Shaping a minibinder against a ubiquitin-like protein

The target is a ubiquitin-like protein from an animal, and the sequence used here may be a single domain of it.

Target sequence: MRSRNIPTNKINLRLILVSGKTKEFLFRPSDSAGDIAQTVFEKWPEDWAEEAVAKAENLRLIYQGRFLQSNVTLRALGLPFGKTTVMHLVLRENLPEPNSQDQRQKSEGGRCSCCSASCCIL

The site lies across the target's strands and the loops beside them. It combines hydrophobic side chains (I16, V18, I62, F67, V86), two glycines (G20, G65), a histidine (H88) and several arginines (R14, R66, R92). The binder has 65 residues and meets this surface mainly with its own strands.

Starting binder: QEIYYYYEYPEDDLWIRYERDEDGTYQTTTLRLRIYDENGNERYLWTKTIYDYDTDELKIYTYIQ

Predicted complex (target, then binder):
């Protein structure tokens, strides 16, 4: 495919839309999820034009199945330099305060433990 | 034996499941997004992405329910 010429002092994010379109962006460790949303909004790829949003706050990042709070930095996530990290970018309108919505139960090694989604049906 | 990490967000219009295999090579994310068709009927857009951290390959599957 192609070489991985990712700067060793930047974090490469591959953002994936619900439609399946993807684009890679480079960020600094000091960039927060909100900074990223703003940057992607301002530099919206032309091939994403059919999915454009009205404002940057309509963009939310999902990392490891979790919405990122807007003030969380990439440094706080401990992401590697020079490597790609995958996140989903979803288009949301005015989401409620995340801590009131975060009913998710963390389940380390939780093969079906709390999932009851019949583990494993899925 | 695979090891799963589940993160479910039972929000009004979005459901998310995140899974990693035992050695951390594959990441699978499943999203179910409520959408509306042109007649206003509720439909669900399912998107499943499988990312391979060793090869950097991404597979994406979508369908509408």
């Amino acid at each position: 495919m192609r070489s991985r010429n990712i700067p060793t002092n930047k974090i490469n994010l591959r953002l994936i839309l619900v439609s399946g379109k993807t684009k890679e962006f480079l960020f600094r460790p000091s960039d927060s999820a909100g900074d990223i949303a703003q940057t992607v909004f301002e530099k919206w790829p032309e091939d994403w034009a059919e999915e454009a949003v009205a404002k940057a706050e309509n963009l939310r990042l999902i990392y490891q199945g979790r919405f990122l709070q807007s003030n969380v930095t990439l440094r706080a996530l401990g992401l590697p330099f020079g490597k790609t990290t995958v996140m989903h970018l979803v288009l949301r309108e005015n989401l409620p305060e995340p801590n009131s919505q975060d009913q998710r139960q963390k389940s380390e090694g939780g093969r079906c433990s709390c999932c009851s989604a019949s583990c494993c049906i899925l | 034996q695979e090891i799963y990490y589940y993160y479910e967000y039972p929000e009004d219009d979005l459901w998310i499941r995140y899974e990693r295999d035992e050695d951390g090579t594959y990441q699978t994310t499943t999203l179910r997004l409520r959408i509306y068709d042109e007649n206003g009927n509720e439909r669900y857009l399912w998107t499943k992405t499988i990312y391979d951290y060793d090869t950097d390959e991404l597979k994406i599957y979508t369908y509408i329910q």

Every complex here is a computer model, and every binding outcome is a prediction drawn from such models. Each design is made from the running best and compared with it.

1. Y6S/Y7R/Y9M is predicted to be neutral. In the binder's first strand, Y6 had rested on target C115, Y7 on target G65 and R66, and Y9 had grazed that same loop. The pose shifts and none of the replacements keeps a steady contact, suggesting that these tyrosines contribute little here. The starting binder remains the running best.

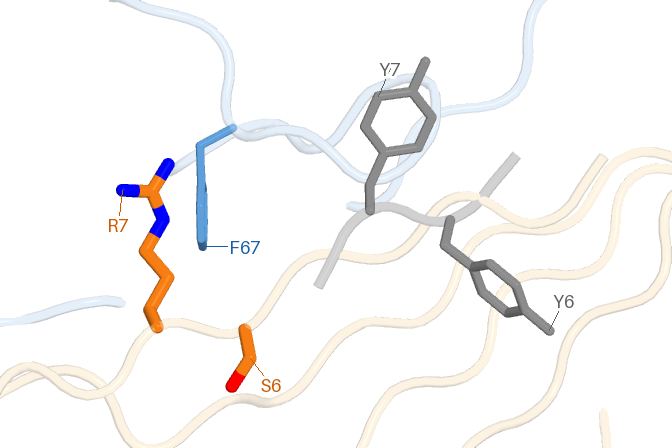
Y6S and Y7R near target F67, with the old binder laid onto the new pose; old side chains are gray, new ones orange and target residues blue. The close-ups each come from a single predicted structure, whose polar contacts are dashed; the text follows the consensus of the predictions, so the two can differ.

2. E8I/L58P leaves predicted binding about the same and is not kept. Position 8, in the first strand, loses a faint touch on the target's tail. In the fifth strand, L58 had covered target R14 and I16, while proline reaches only R14. Binder I60 picks up target I16 as the pose shifts, which may make up the difference.

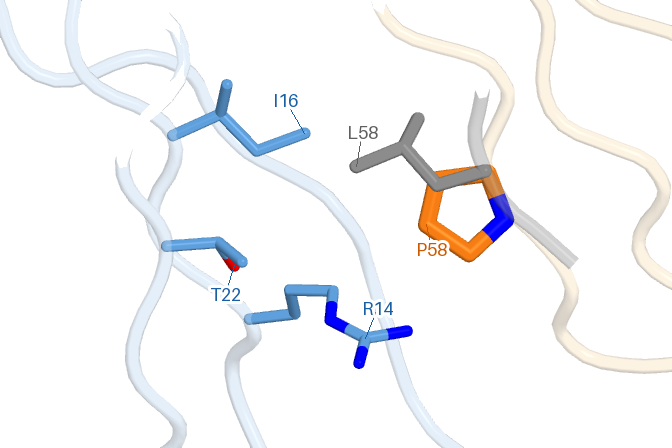
L58P beside target R14, I16 and T22.

3. R17K/Y51W/D56Y is predicted to be strongly deleterious. No reliable pose emerges, so only the old contacts offer clues. Binder R17 had no steady partner, Y51 in the fourth strand lay on target V86, and D56 in the fifth formed a salt bridge with target R4. The larger tryptophan or the lost charge could each be responsible.

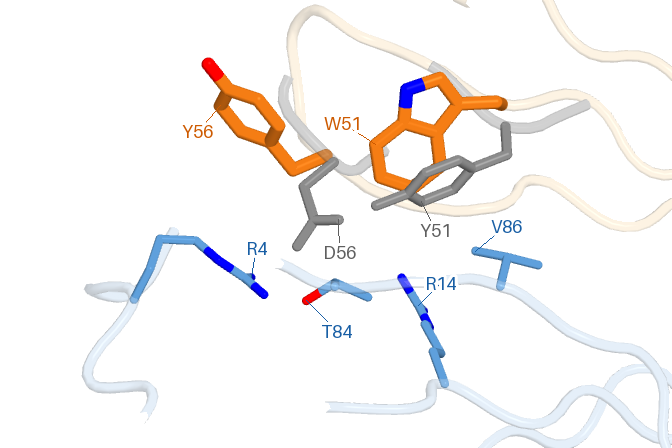
Y51W and D56Y laid onto the earlier pose, near target R4, R14, T84 and V86.

4. Y4L/T29Y/L58Y is predicted to bind far worse, and the model cannot place it with confidence. Binder Y4 had no regular contact, but T29 in the third strand sat against target H88, and L58 against target R14 and I16. Aromatic rings may be too bulky for one or both of these spots.

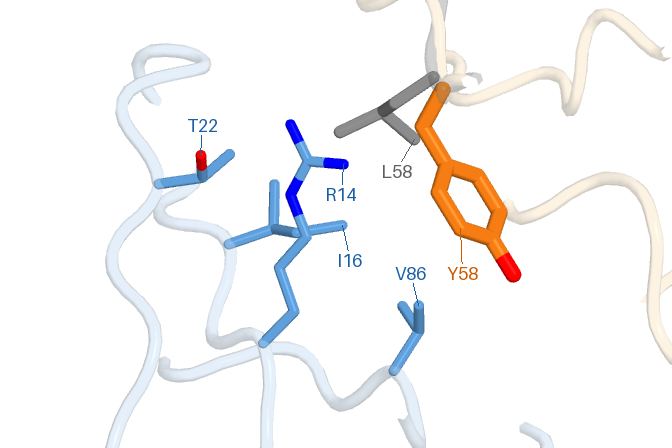
L58Y laid onto the earlier pose, among target R14, I16, T22 and V86.

5. Y6F/L31G/L33Y is far inferior by the score, with no dependable pose. Y6 had touched target C115, while the third-strand leucines L31 and L33 met target H88 and V18. Glycine removes a packing side chain and tends to destabilize strands, making L31G a plausible cause, though the other mutations cannot be cleared.

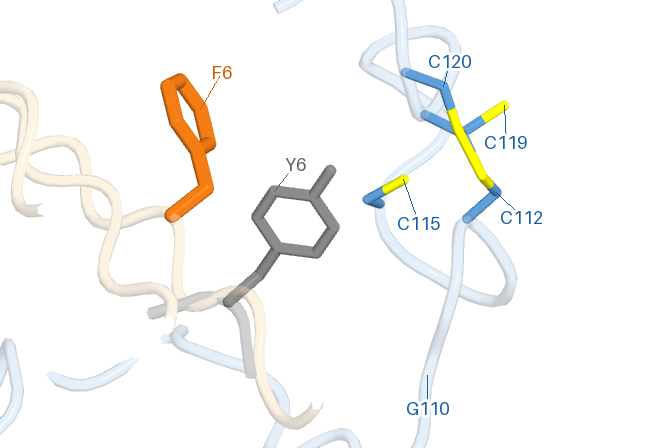
Y6F laid onto the earlier pose, near target C112, C115, C119 and C120.

6. Y6I/Y7Q/T49R is predicted to be highly deleterious. Its placement on the target is uncertain. Both tyrosines were replaced at no apparent cost in design 1, so suspicion falls on T49R. This fourth-strand threonine had nestled against target I16 and H88 and hydrogen-bonded to the histidine, a role that a long, charged arginine probably fills poorly.

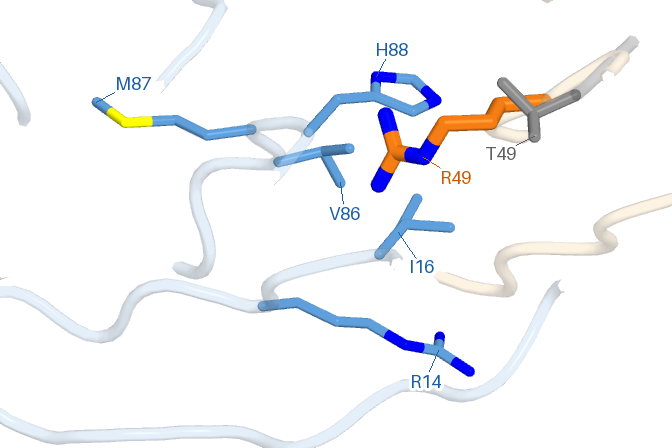
T49R laid onto the earlier pose, near target R14, I16, V86 and H88.

7. Y7Q/L14E is predicted to bind worse. Q7 only brushes the target loop that Y7 lay on. In the second strand, binder L14 had packed against target F67, whereas E14 forms a salt bridge with target R92. The shifted pose adds some packing elsewhere, but binder D13 loses its own bridge to R92 and binder T47 its hydrogen bond to the backbone of target V18. The glutamate seems to trade hydrophobic contact for a charge pairing the binder already had.

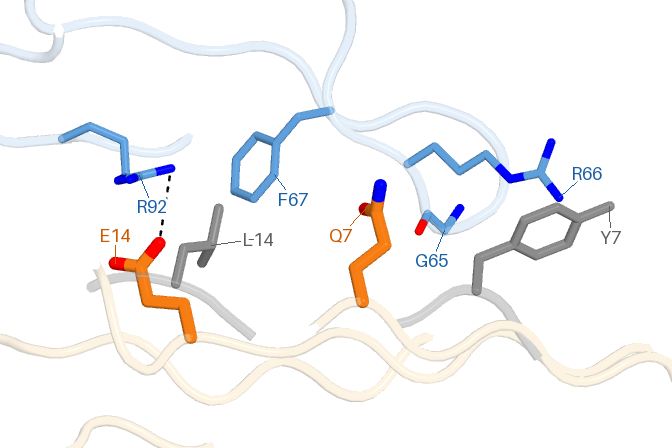
Y7Q and L14E near target G65, R66, F67 and R92, with the old binder laid onto the new pose.

8. Y4Q/Y5K/Y9Q comes out about level by the score and is not carried forward. Of these first-strand tyrosines, only Y9 had touched the target, and lightly. The pose moves and the polar replacements find no lasting partner, so these rings appear dispensable at this stage.

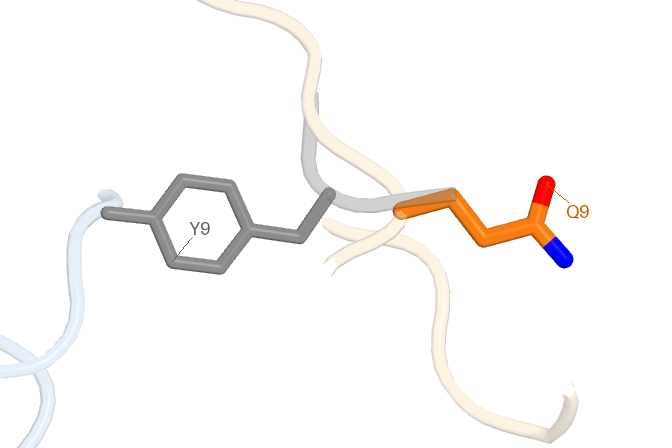
Y9Q with the old binder laid onto the new pose, and no target residue close enough to draw.

9. Y4Q/I16Y is predicted to bind much worse. Position 4 stays off the interface, and Y4Q was tolerated in design 8, which points to I16Y in the binder's second strand. Tyrosine meets target I62 and G65 just as isoleucine did, but the pose shifts. The contacts alone do not explain the drop; perhaps the ring fits poorly so close to the target's backbone.

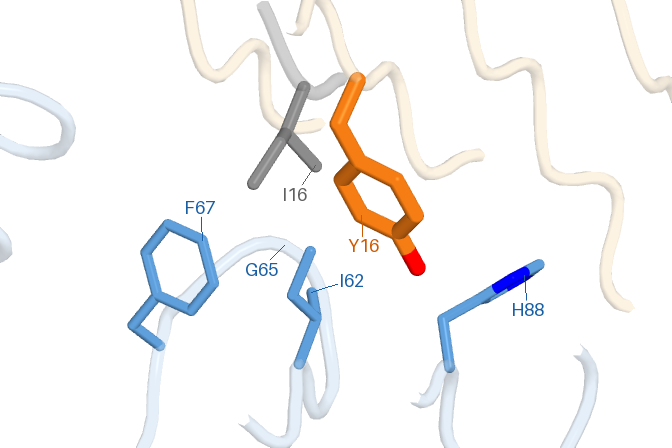
I16Y among target I62, G65, F67 and H88.

10. T47L/D56E is predicted to be beneficial and becomes the running best. In the fourth strand, L47 gives up threonine's hydrogen bond to the backbone of target V18 but still packs on that valine, a natural partner for leucine. E56 exchanges the salt bridge with target R4 for a hydrogen bond to the backbone of target T84. Binder Y7 also gains a hydrogen bond to target R66 in the adjusted pose. Either mutation, or both, could account for the gain.

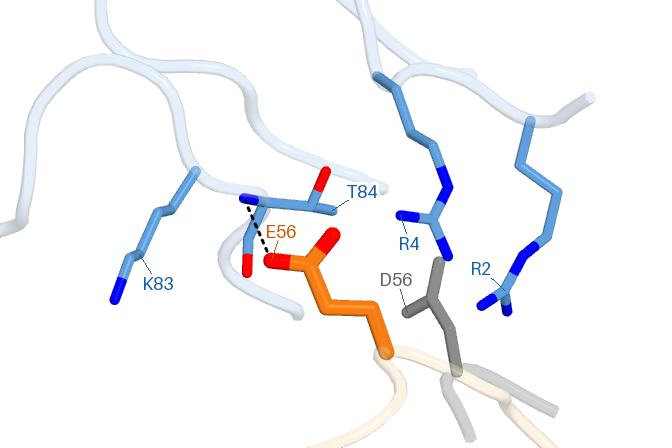
D56E near target R2, R4, K83 and T84.

11. L45M/E57A/L58Y is far inferior by the score and yields no trustworthy pose. Binder L45, in the fourth strand, had leaned on target V18, and E57 had no steady contact. L58Y has now appeared in two designs with large predicted losses, hinting that tyrosine does not suit the spot over target R14 and I16, although it is never tested alone.

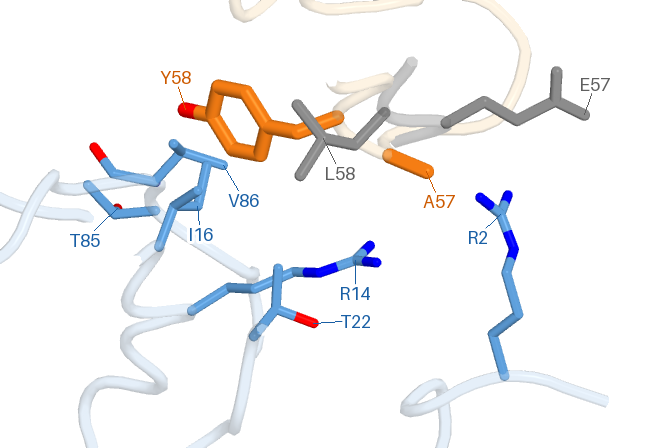
L58Y and E57A laid onto the earlier pose, near target R14, I16, T22 and V86.

12. For Y6L/Y9W/L31Y, predicted binding is much worse. Position 6 lets go of target C119, and position 9 moves from target F67 to R66. Y31 keeps leucine's contact with target H88, adds a hydrogen bond to it and reaches target I62, while binder E11 gains a salt bridge to target R92. However, binder T49 comes away from target I16. The larger rings may be prying the central packing apart.

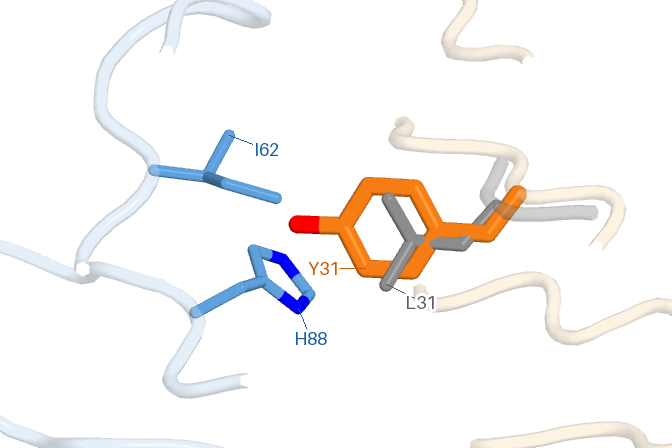
L31Y beside target I62 and H88, with the old binder laid onto the new pose.

13. Y6V/Y7R/E56R is predicted to be deleterious. V6 loses the contact with target C119. R7 hydrogen-bonds to the backbone of target Q64 and lies along target R66, close to its like charge. R56 loses the bond to target T84 and sits near target R2, also positive. Since Y7R was part of a neutral design earlier, the charge reversal at 56 is the likelier culprit.

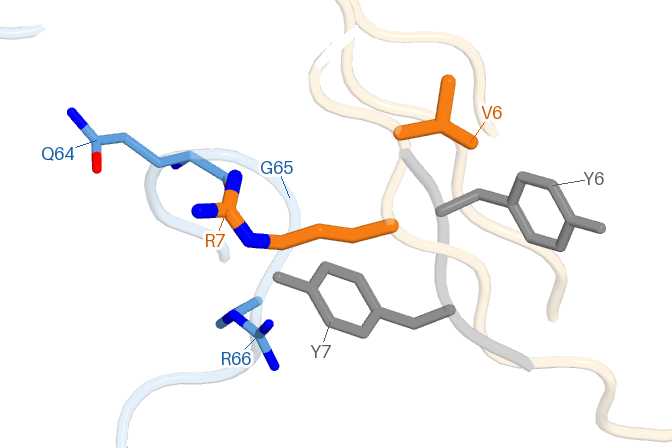
Y7R and Y6V near target Q64, G65 and R66, with the old binder laid onto the new pose.

14. L14Y/L47M/L58M is inferior by the score. Binder Y14 keeps target F67, swaps target L95 for V90 and hydrogen-bonds to the backbone of target L91. M47 stays on target V18, and M58 adds target V86 to leucine's contacts. Yet the pose shifts and, as in design 12, binder T49 loses target I16, a loss that may outweigh the additions.

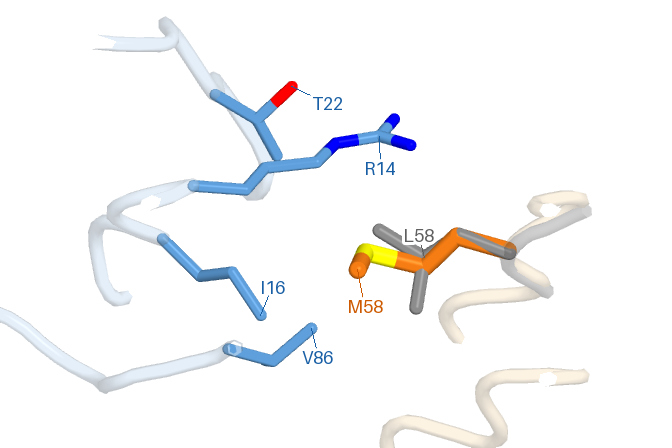
L58M among target R14, I16, T22 and V86, with the old binder laid onto the new pose.

15. Q27E/D54E/T62R is predicted to bind better and takes over as the running best. E27, in the third strand, just grazes target Q64 and V86, and E54, in a loop, has no steady partner. The clearest change is in the fifth strand, where T62 had only skimmed target V18, S19 and G20. The longer R62 packs on S19 and hydrogen-bonds to the backbone of V18. That reach plausibly helps, though the three mutations are not separated.

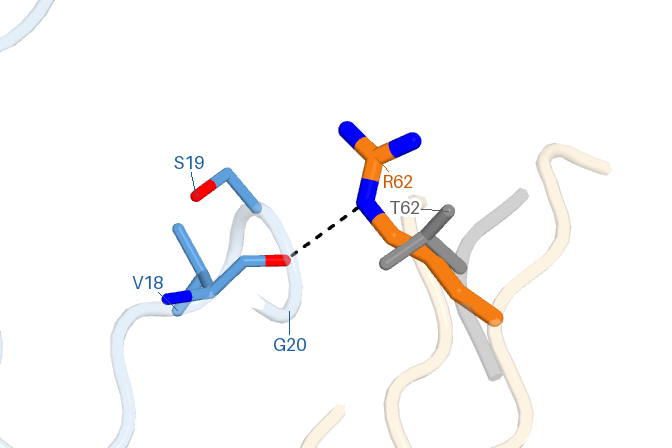
T62R beside target V18, S19 and G20.

16. Y6S/Y7R/P10H is superior by the score and is kept. S6 drops a contact with target C112, and neither proline nor histidine at position 10 holds a contact. Where Y7 had been only loosely engaged, R7 hydrogen-bonds to the backbone of target Q64 and packs on target R66 despite their like charges. Binder E56 loses a salt bridge to target R4 that had returned in the running best. Y6S and Y7R were also in the neutral design 1, so the gain may depend on the new pose, the intervening mutations or the removal of a strand proline.

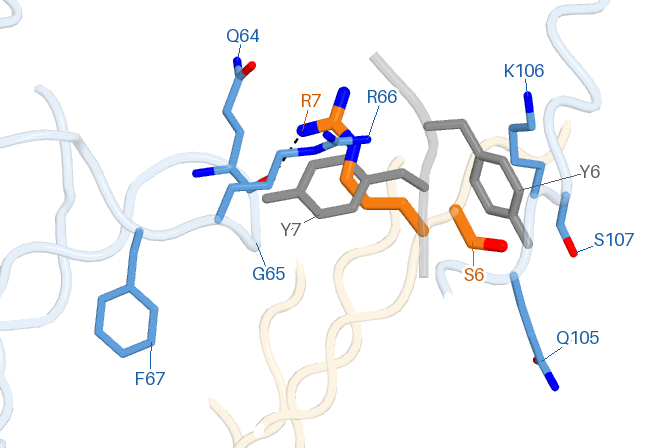
Y7R and Y6S near target Q64, G65, R66 and F67.

The overall best is design 16, which carries Y6S/Y7R/P10H/Q27E/T47L/D54E/D56E/T62R. It is predicted to bind far better than the starting binder, and its modeled interface is confident.

Final binder: QEIYYSREYHEDDLWIRYERDEDGTYETTTLRLRIYDENGNERYLWLKTIYDYETEELKIYRYIQ

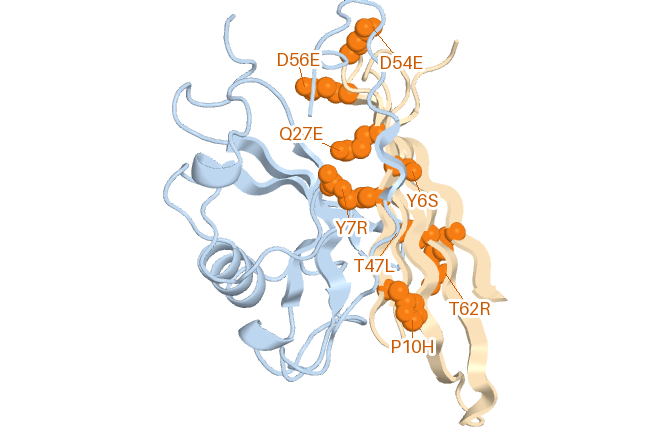
The final complex, with the target in pale blue, the binder in pale orange and side chains that differ from the start as orange spheres.

The predictions favor a center of modestly sized side chains. Binder T29, L31 and T49 surround target H88, with T49 supplying a hydrogen bond and joining L58 on target I16. Aliphatic residues suit the neighboring patches: binder L14 on target F67, binder I16 on target I62 and G65, L45 and L47 on target V18, and I60 on target G20. The original tyrosines at binder positions 18 and 51 remain, on target Q64 and G65 and on target V86, respectively.

Around the rim, the models favor polar side chains that reach the target's backbone: binder R7 to Q64, R62 to V18, and Y51 and E56 to T84. Acidic residues at binder positions 13 and 56 complement nearby target arginines. The predictions argue against new aromatic rings at binder positions 16, 31 and 58, arginine at 49 or 56, glutamate at 14, and changes that lift T49 off target I16. Because the mutations came in groups, these are leads rather than proven single-residue effects.